Fitting a minibinder to a Faecalicoccus transposase

A site that combines greasy side chains with an open strand edge poses two chemical problems: the side chains need nonpolar partners of matching shape, and the backbone needs hydrogen bonds. A 65-residue minibinder faced such a site on a PD-(D/E)XK nuclease family transposase from Faecalicoccus, of which the sequence here may be a single domain.

Target sequence: MNSELTSEMANQKHPRMDLLVSFDDGRLANIEMQAVYAPKEFFYRMFYYEIRLASRQVLKEGEPYSNFHPVYQIVITDFIISIEYEDLVEQFEQRNWKGQALKYAGQLMQLIFVQLPKVPVMDARDMSLLEKWSFFLKYFEDEEKQ

Starting binder: MRNEIIEEPAERAKRSEADVEYDDDDVSDDELLLMMALRNFVKAYISEILGEDGVRVIVRKRKRR

The two are predicted to dock like this:
């Protein structure tokens, strides 16, 4: 009874915000909004998309490997991705078993989740810009569902 | 910290439009507003989380075919 694909998913309107972000220094990011939670499949898909983005950087023969630019997979969710991830923004990168970032290269592939249900309820004057835009996105998503 | 910046989402979205690439036939007004908001979110992320200022970004809708 594995139903990661249902008839509702086949006909539903997904948010179609799958955007490519180009930094002026050569870095790349995907930014994607997700409203439907599909546990294992969701995490594997986000990892797959980040690998595909990173692979767009084809280094030529003789080119230094340090020309490879960091990539970011930014995933904005209308759901909490896991109970143990407590923050609005959860960021994952390469670390050793002691949690230390890989020297030089630890930041090259970063997977970022923005859990919109975690947007704080507070006075807008107390919100950072990141929190304010997350708040805007949360209510934009709520409006689209109704 | 500095002066409190008044948030004007519609005005900021309009100003950010120059850094958003889109096909007029493929993007509704609501989609464009959302793209501008996401671009501004990315700028805030770069500034607040990565600690970098002055980085320009261009946001474009990914082709799905």
């Amino acid at each position: 009874m594995n139903s990661e694909l249902t008839s509702e998913m086949a006909n539903q309107k997904h948010p179609r915000m799958d955007l490519l972000v180009s930094f002026d220094d050569g870095r790349l990011a995907n930014i994607e909004m997700q409203a439907v939670y599909a546990p294992k499949e969701f995490f594997y898909r986000m990892f797959y998309y980040e690998i595909r983005l990173a692979s767009r950087q084809v280094l030529k023969e003789g080119e230094p490997y340090s020309n490879f630019h960091p990539v970011y997979q930014i995933v904005i969710t209308d759901f909490i991705i896991s109970i143990e991830y407590e923050d609005l923004v959860e960021q994952f990168e390469q670390r050793n078993w002691k949690g230390q970032a890989l020297k030089y290269a630890g930041q090259l592939m970063q997977l970022i989740f923005v859990q919109l249900p975690k947007v704080p309820v507070m006075d807008a004057r107390d919100m950072s810009l990141l929190e304010k835009w997350s708040f805007f996105l949360k209510y934009f998503e709520d409006e689209e569902k109704q | 910290m500095r002066n409190e910046i008044i948030e004007e989402p519609a005005e900021r979205a309009k100003r950010s439009e120059a850094d958003v690439e889109y096909d007029d036939d493929d993007v509704s007004d609501d989609e464009l507003l959302l793209m501008m908001a996401l671009r501004n979110f990315v700028k805030a992320y770069i500034s607040e989380i990565l600690g970098e200022d002055g980085v320009r970004v261009i946001v474009r809708k990914r082709k799905r075919r």

None of these binders was made or assayed, and all structures and binding effects are computed predictions.

In the starting model, the binder's second helix laid L34, L38 and F41 against a hydrophobic surface including target M17, L19, W133 and L137. The binder's strand and flanking loops paired with the target backbone from D18 to D24. Each trial applied substitutions to the baseline, the best design so far, and was judged against it.

Trial 1, M35E/I58A, was predicted to be harmless, with no gain to displace the baseline. On the second helix, glutamate at 35 still touched target M17 but lost methionine's contact with L19. On the strand, alanine at 58 kept the backbone hydrogen bond to target S22, an interaction that needs no particular side chain.

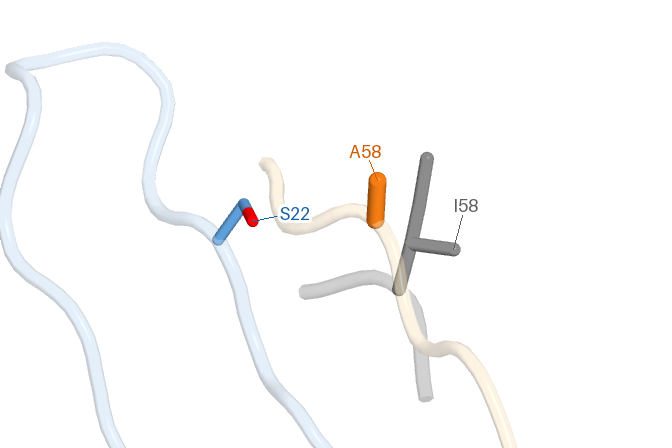
I58A beside target S22, with the old side chain in gray, the new one in orange and the target in blue. These views use one predicted model apiece and draw its polar contacts as dashes; only those that persist from model to model count as bonds in the text.

In trial 2, E4D/E7R/L38F was predicted to be harmful. Positions 4 and 7, on the first helix, had no lasting target contact before or after. Phenylalanine at 38 kept most of leucine's partners and exchanged target M17 for I76, while binder L34 lost target M33, F41 lost target L137, and Y45 lost its hydrogen bond to target Q91. The larger ring may have crowded the helix, although it was not tested alone.

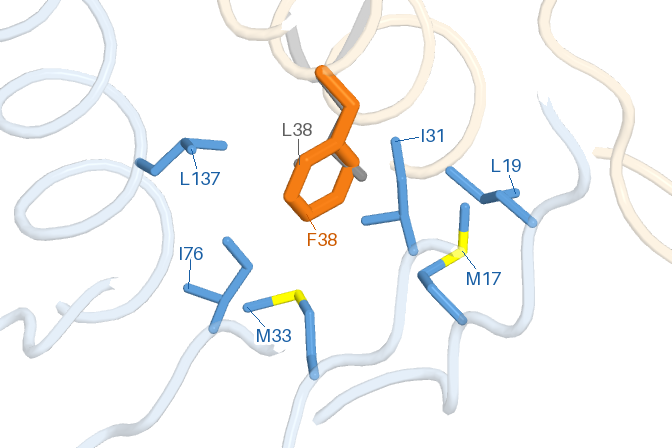
L38F among target M17, L19, I31, M33, I76 and L137.

The prediction for trial 3, E7R/D30S, was neutral. Position 7 again stayed clear of the target. Serine at 30, on the second helix, removed a negative charge near target E144 and only grazed target F140. Relieving that possible repulsion brought no evident benefit, and the baseline stood.

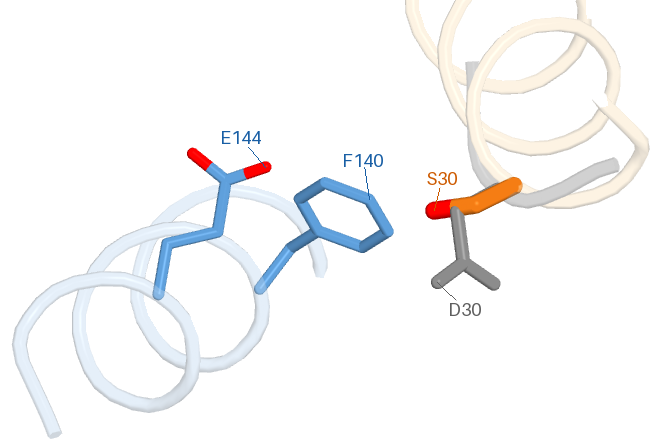
D30S with target F140 and E144.

Trial 4, I58T/R62Q, was predicted to be helpful. Threonine at 58 preserved the backbone bond to target S22. In the loop after the strand, arginine at 62 had formed a salt bridge with target D18 and a hydrogen bond with target N30, but lay near the positive charge of target R56. Glutamine hydrogen-bonded to all of these and to the backbone of target L19, and also packed against target L20.

Replacing repulsion with a hydrogen bond plausibly outweighed the loss of the salt bridge and of a bond from binder R60 to target S22, though threonine may have contributed. Both substitutions entered the baseline.

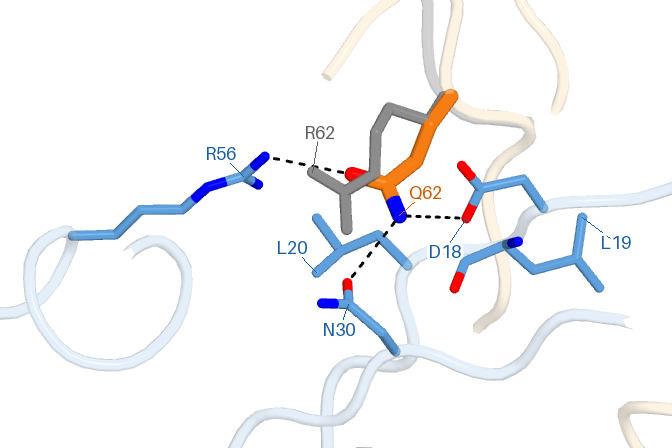
R62Q with target D18, L19, L20, N30 and R56.

For trial 5, I6V/A37G was predicted to be harmless and was not retained. Neither residue at position 6, on the first helix, held a target contact. Alanine at 37, on the second helix, had rested against target W133 and F136, which glycine only brushed. That small loss of packing seemed tolerable.

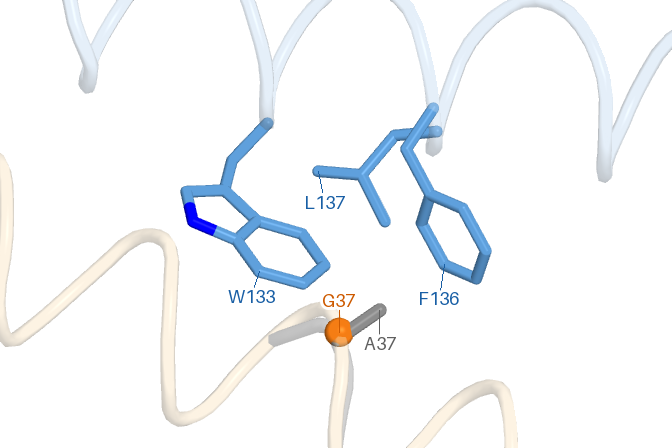
A37G near target W133, F136 and L137.

Trial 6 introduced I6V/P9L/R12E, which was predicted to be helpful. None of these first-helix positions had held a steady contact before. Now V6 packed against target F135, F136 and Y139, L9 against target K132, W133 and F136, and E12 against target W133. The unchanged binder residues I5 and A10 joined the interface too.

Proline lacks the amide hydrogen used in helical bonding, so leucine may have both steadied the helix and supplied a nonpolar surface for this aromatic patch. I6V had brought no gain in trial 5, which pointed toward the other substitutions or the combination. All three were carried forward.

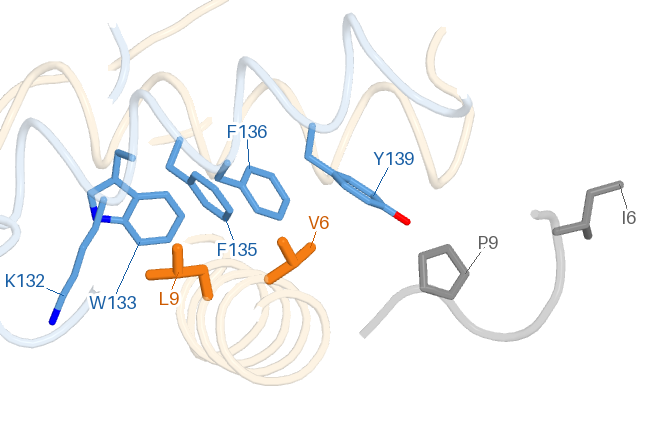
I6V and P9L with target K132, W133, F135, F136 and Y139, the old binder superimposed on the new pose.

E12P/V55S, in trial 7, was predicted to be harmful. Proline at 12 gave up target W133, and nearby binder A10 lost target F136. In the loop before the strand, valine at 55 had packed against target F23, whereas serine only skimmed target D24 and R27. A disturbed first helix, a lost hydrophobic contact or both could have been responsible.

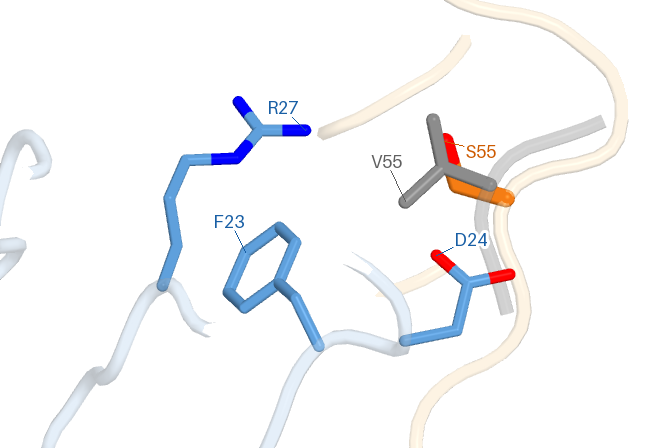
V55S with target F23, D24 and R27.

Trial 8, N3S/E4P, came out neutral in the prediction and left the baseline unchanged. Neither original residue had a steady partner, and proline at 4 made only glancing contact with target E144. Helices generally accept proline more easily in their first turn, which may explain the tolerance here.

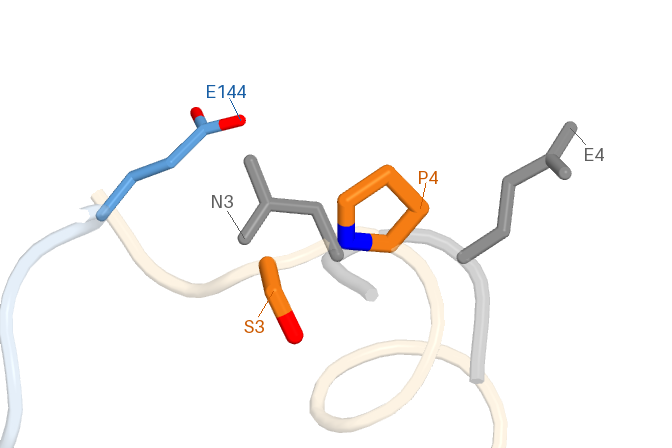
N3S/E4P with target E144.

In trial 9, A37K/Y45L/R60W was predicted to be harmful. Lysine at 37 kept target W133 and F136, and tryptophan at 60 kept the strand pairing with target L20 while adding packing against S22. On the second helix, leucine at 45 gained target I74, V89 and L130 but could not replace tyrosine's hydrogen bond to target Q91. Binder A13, L33 and L34 also lost aromatic partners. These losses may have outweighed the new packing, but no single substitution could be blamed.

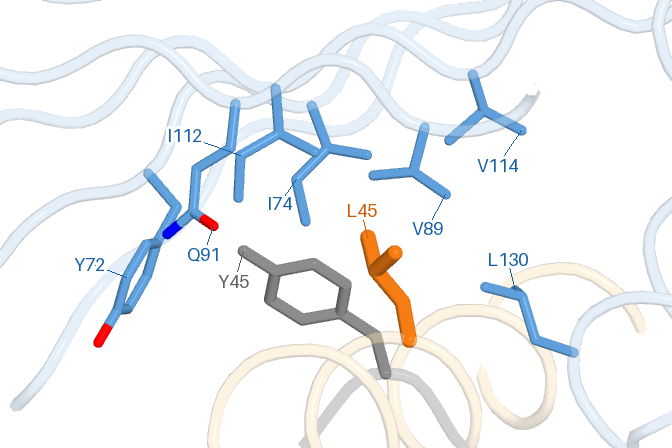
Y45L among target Y72, I74, V89, Q91, I112, V114 and L130.

Trial 10 combined E12K/F41Y/E48H and was predicted to be harmless. Lysine at 12 still lay against target W133, and tyrosine at 41 retained phenylalanine's packing while adding a hydrogen bond to target S134. Late in the second helix, glutamate at 48 had hydrogen-bonded to target S128 and the backbone of L129 and L130, a patch histidine scarcely reached. Gain and loss may have cancelled, or both may have been small. The baseline stayed.

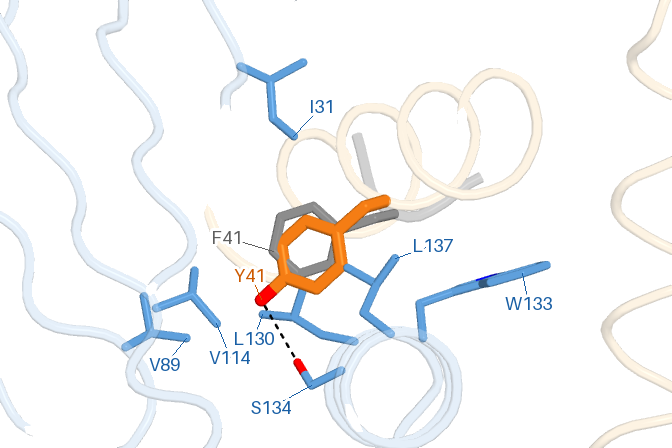
F41Y among target I31, V89, V114, L130, W133, S134 and L137.

Trial 11, E12P/I46Y, was predicted to be very harmful. Proline at 12 again lost target W133, and binder A10 again lost target F136. On the second helix, tyrosine at 46 kept target F23 and reached Y72, while binder R56 lost a hydrogen bond to target D24. The repeated pattern suggested that proline within the first helix was costly. The larger drop than in trial 7 might have reflected tyrosine's bulk, though its contacts did not establish that.

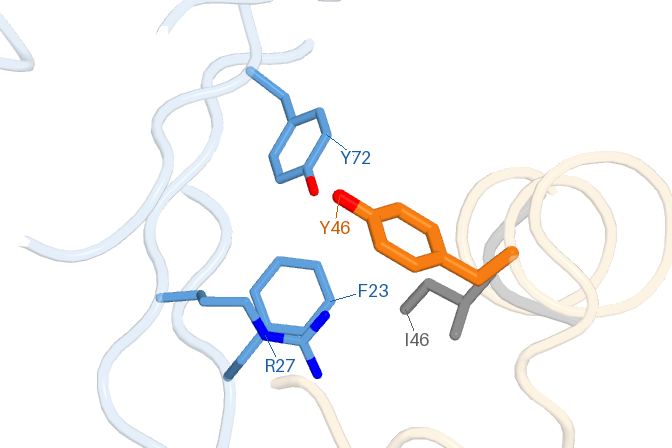
I46Y with target F23, R27 and Y72.

For R2G/L9V/L34P, trial 12, the predicted effect was strongly harmful. Glycine at 2 lost arginine's packing against target F135 and its hydrogen bond to target Q146. The shorter valine at 9 no longer reached target F136, and proline at 34 lost target M33. Binder V6, A10 and E12 also shed aromatic contacts. Since glycine and proline both tend to weaken helices, the damage probably involved backbone shape as well as packing.

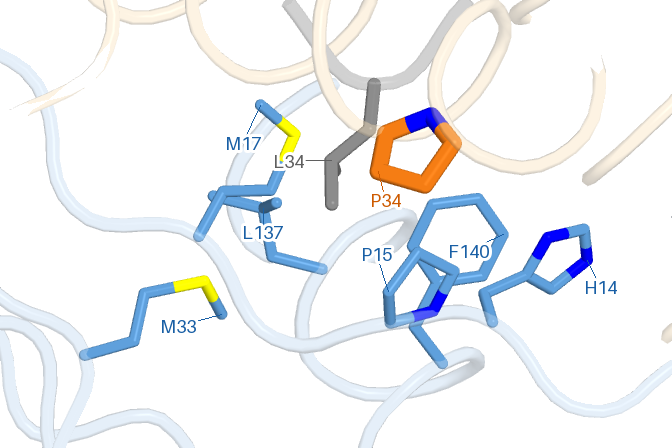
L34P with target H14, P15, M17, M33, L137 and F140.

Trial 13, L33V/E48M, was predicted to be harmful. On the second helix, valine at 33 held target F136 but fell short of F140. Methionine at 48 lay against target S128, L129 and L130 without glutamate's hydrogen bonds. Those bonds had also vanished in trial 10 at no net cost, so the missing F140 contact was a plausible contributor.

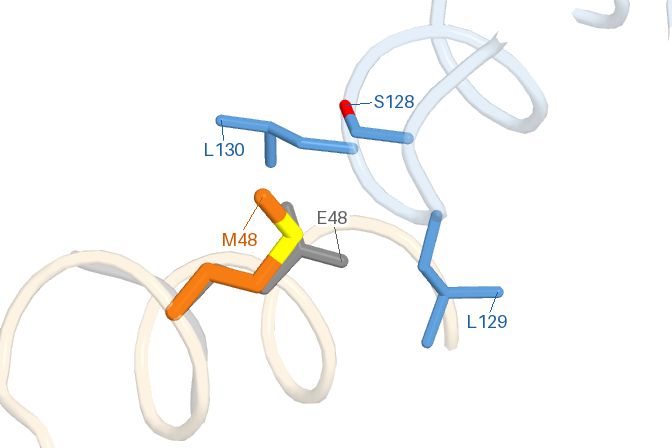
E48M beside target S128, L129 and L130.

In trial 14, the prediction for R2P/E48K/K61I was harmful. Proline at 2 lost target F135 and Q146, as glycine had. Lysine at 48 kept a hydrogen bond to target S128 but none to the neighboring backbone, and isoleucine at 61, on the strand, kept target L19. Arginine at 2 had now been removed in two poorer designs, suggesting that it mattered, although the charge reversal at 48 could not be excluded.

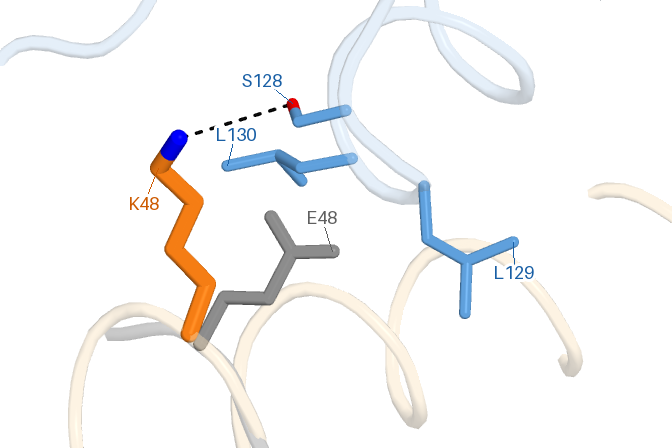
E48K beside target S128, L129 and L130.

I5Y/L33I was predicted to be harmless in trial 15, without advancing the baseline. Tyrosine at 5 met target A124 and F135 just as isoleucine had. Isoleucine at 33 kept target F140 and released F136, the reverse of valine. This fitted the idea that F140 was the more useful partner for that position, without proving it.

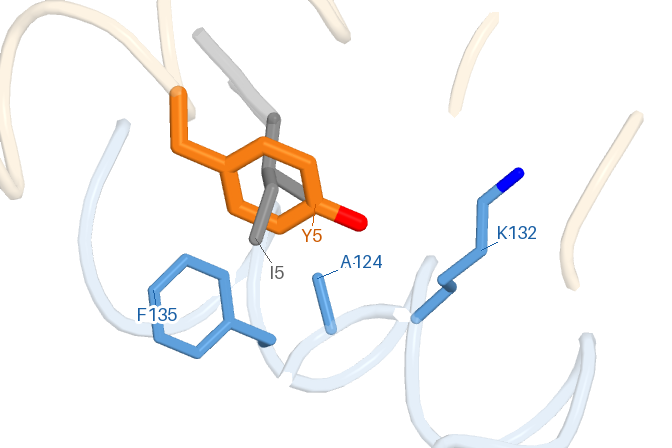
I5Y with target A124, K132 and F135.

Trial 16, K61L/R64Q/R65Q, was predicted to be neutral and was not kept. Leucine at 61 packed against target L19 as lysine had, suggesting that this contact depended on hydrocarbon more than charge. Tail positions 64 and 65 made at most faint contact in either form.

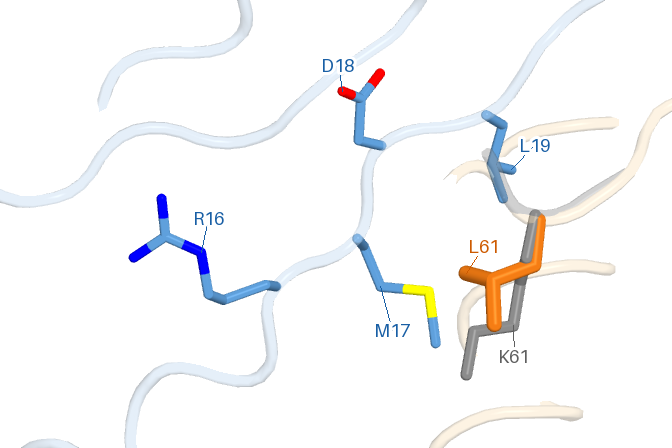
K61L with target R16, M17, D18 and L19.

With V42I/E48W, trial 17 was predicted to be harmless, and the baseline remained. Isoleucine at 42, on the second helix, only brushed target V21 and I74, where valine had packed against V21. Tryptophan at 48 leaned on target L129 and made none of glutamate's hydrogen bonds. Those bonds therefore appeared dispensable, and their loss alone was an unlikely explanation for trials 13 and 14.

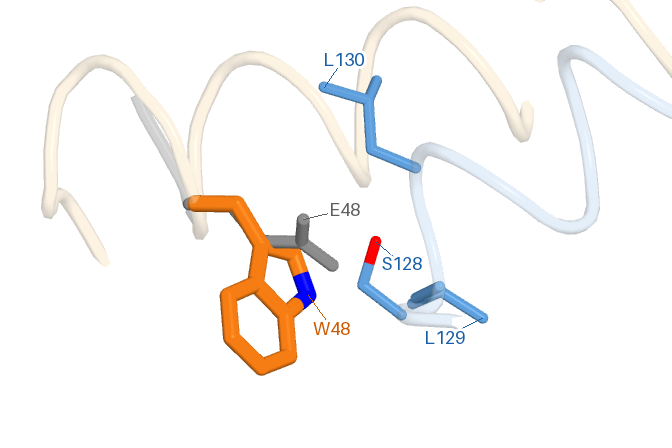
E48W beside target S128, L129 and L130.

Trial 18, L38I/R65L, was predicted to be harmless, with no gain. Isoleucine at 38 retained target L19, I31 and L137 but lost M17, while position 65 still only grazed target R52. Phenylalanine at 38 had also lost M17, so size seemed a better explanation for trial 2 than that missing contact.

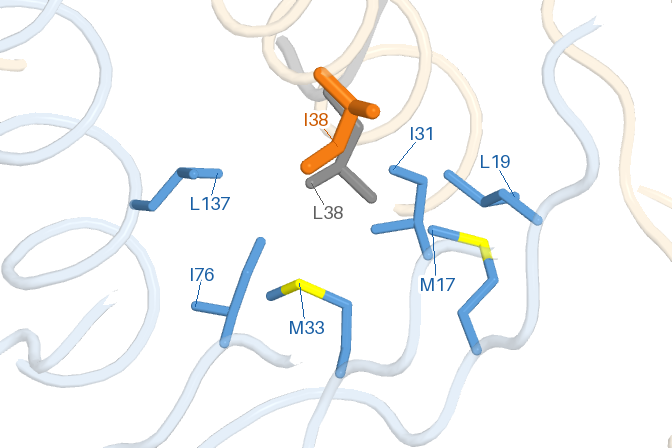
L38I among target M17, L19, I31, M33, I76 and L137.

The best design overall was the baseline from trial 6, carrying I6V/P9L/R12E/I58T/R62Q. It was predicted to bind better than the starting design, and its interface was modelled with confidence.

Final binder: MRNEIVEELAEEAKRSEADVEYDDDDVSDDELLLMMALRNFVKAYISEILGEDGVRVTVRKQKRR

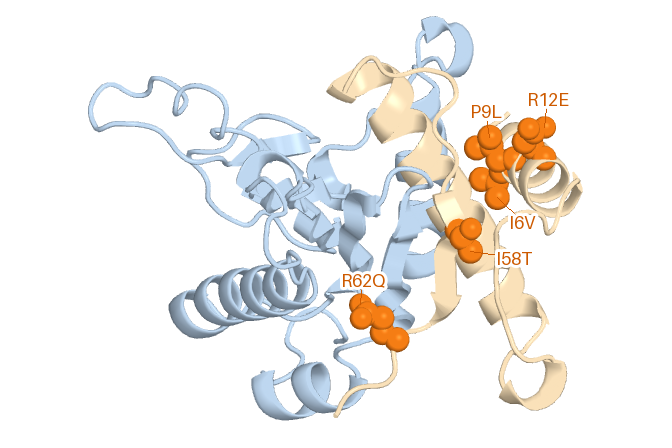
The whole final complex, with the target in pale blue, the binder in pale orange and side chains that differ from the start as orange spheres.

The predictions favored a binder that engaged this target with both helices and its strand. The second helix supplied the hydrophobic core: leucine or isoleucine at 33 reaching target F140, leucine at 34, a leucine-sized aliphatic residue at 38, an aromatic ring at 41, and tyrosine at 45 bonding to target Q91. The first helix covered the aromatic patch around target W133, F135 and F136 with nonpolar residues at 5, 6 and 9, supported by arginine at 2. Binder positions 56, 58, 60 and 62 paired with the target backbone, with valine at 55 against target F23 and a neutral hydrogen-bonding side chain at 62 between target D18 and R56. Binder positions 48, 58, 61 and the tail accepted some variety.

The predictions disfavored designs with proline inside a helix at 9, 12 or 34, larger rings at 38 or 46, or smaller side chains at 2, 33, 45 or 55. Because these substitutions always came in combinations, each of those cautions remained an inference.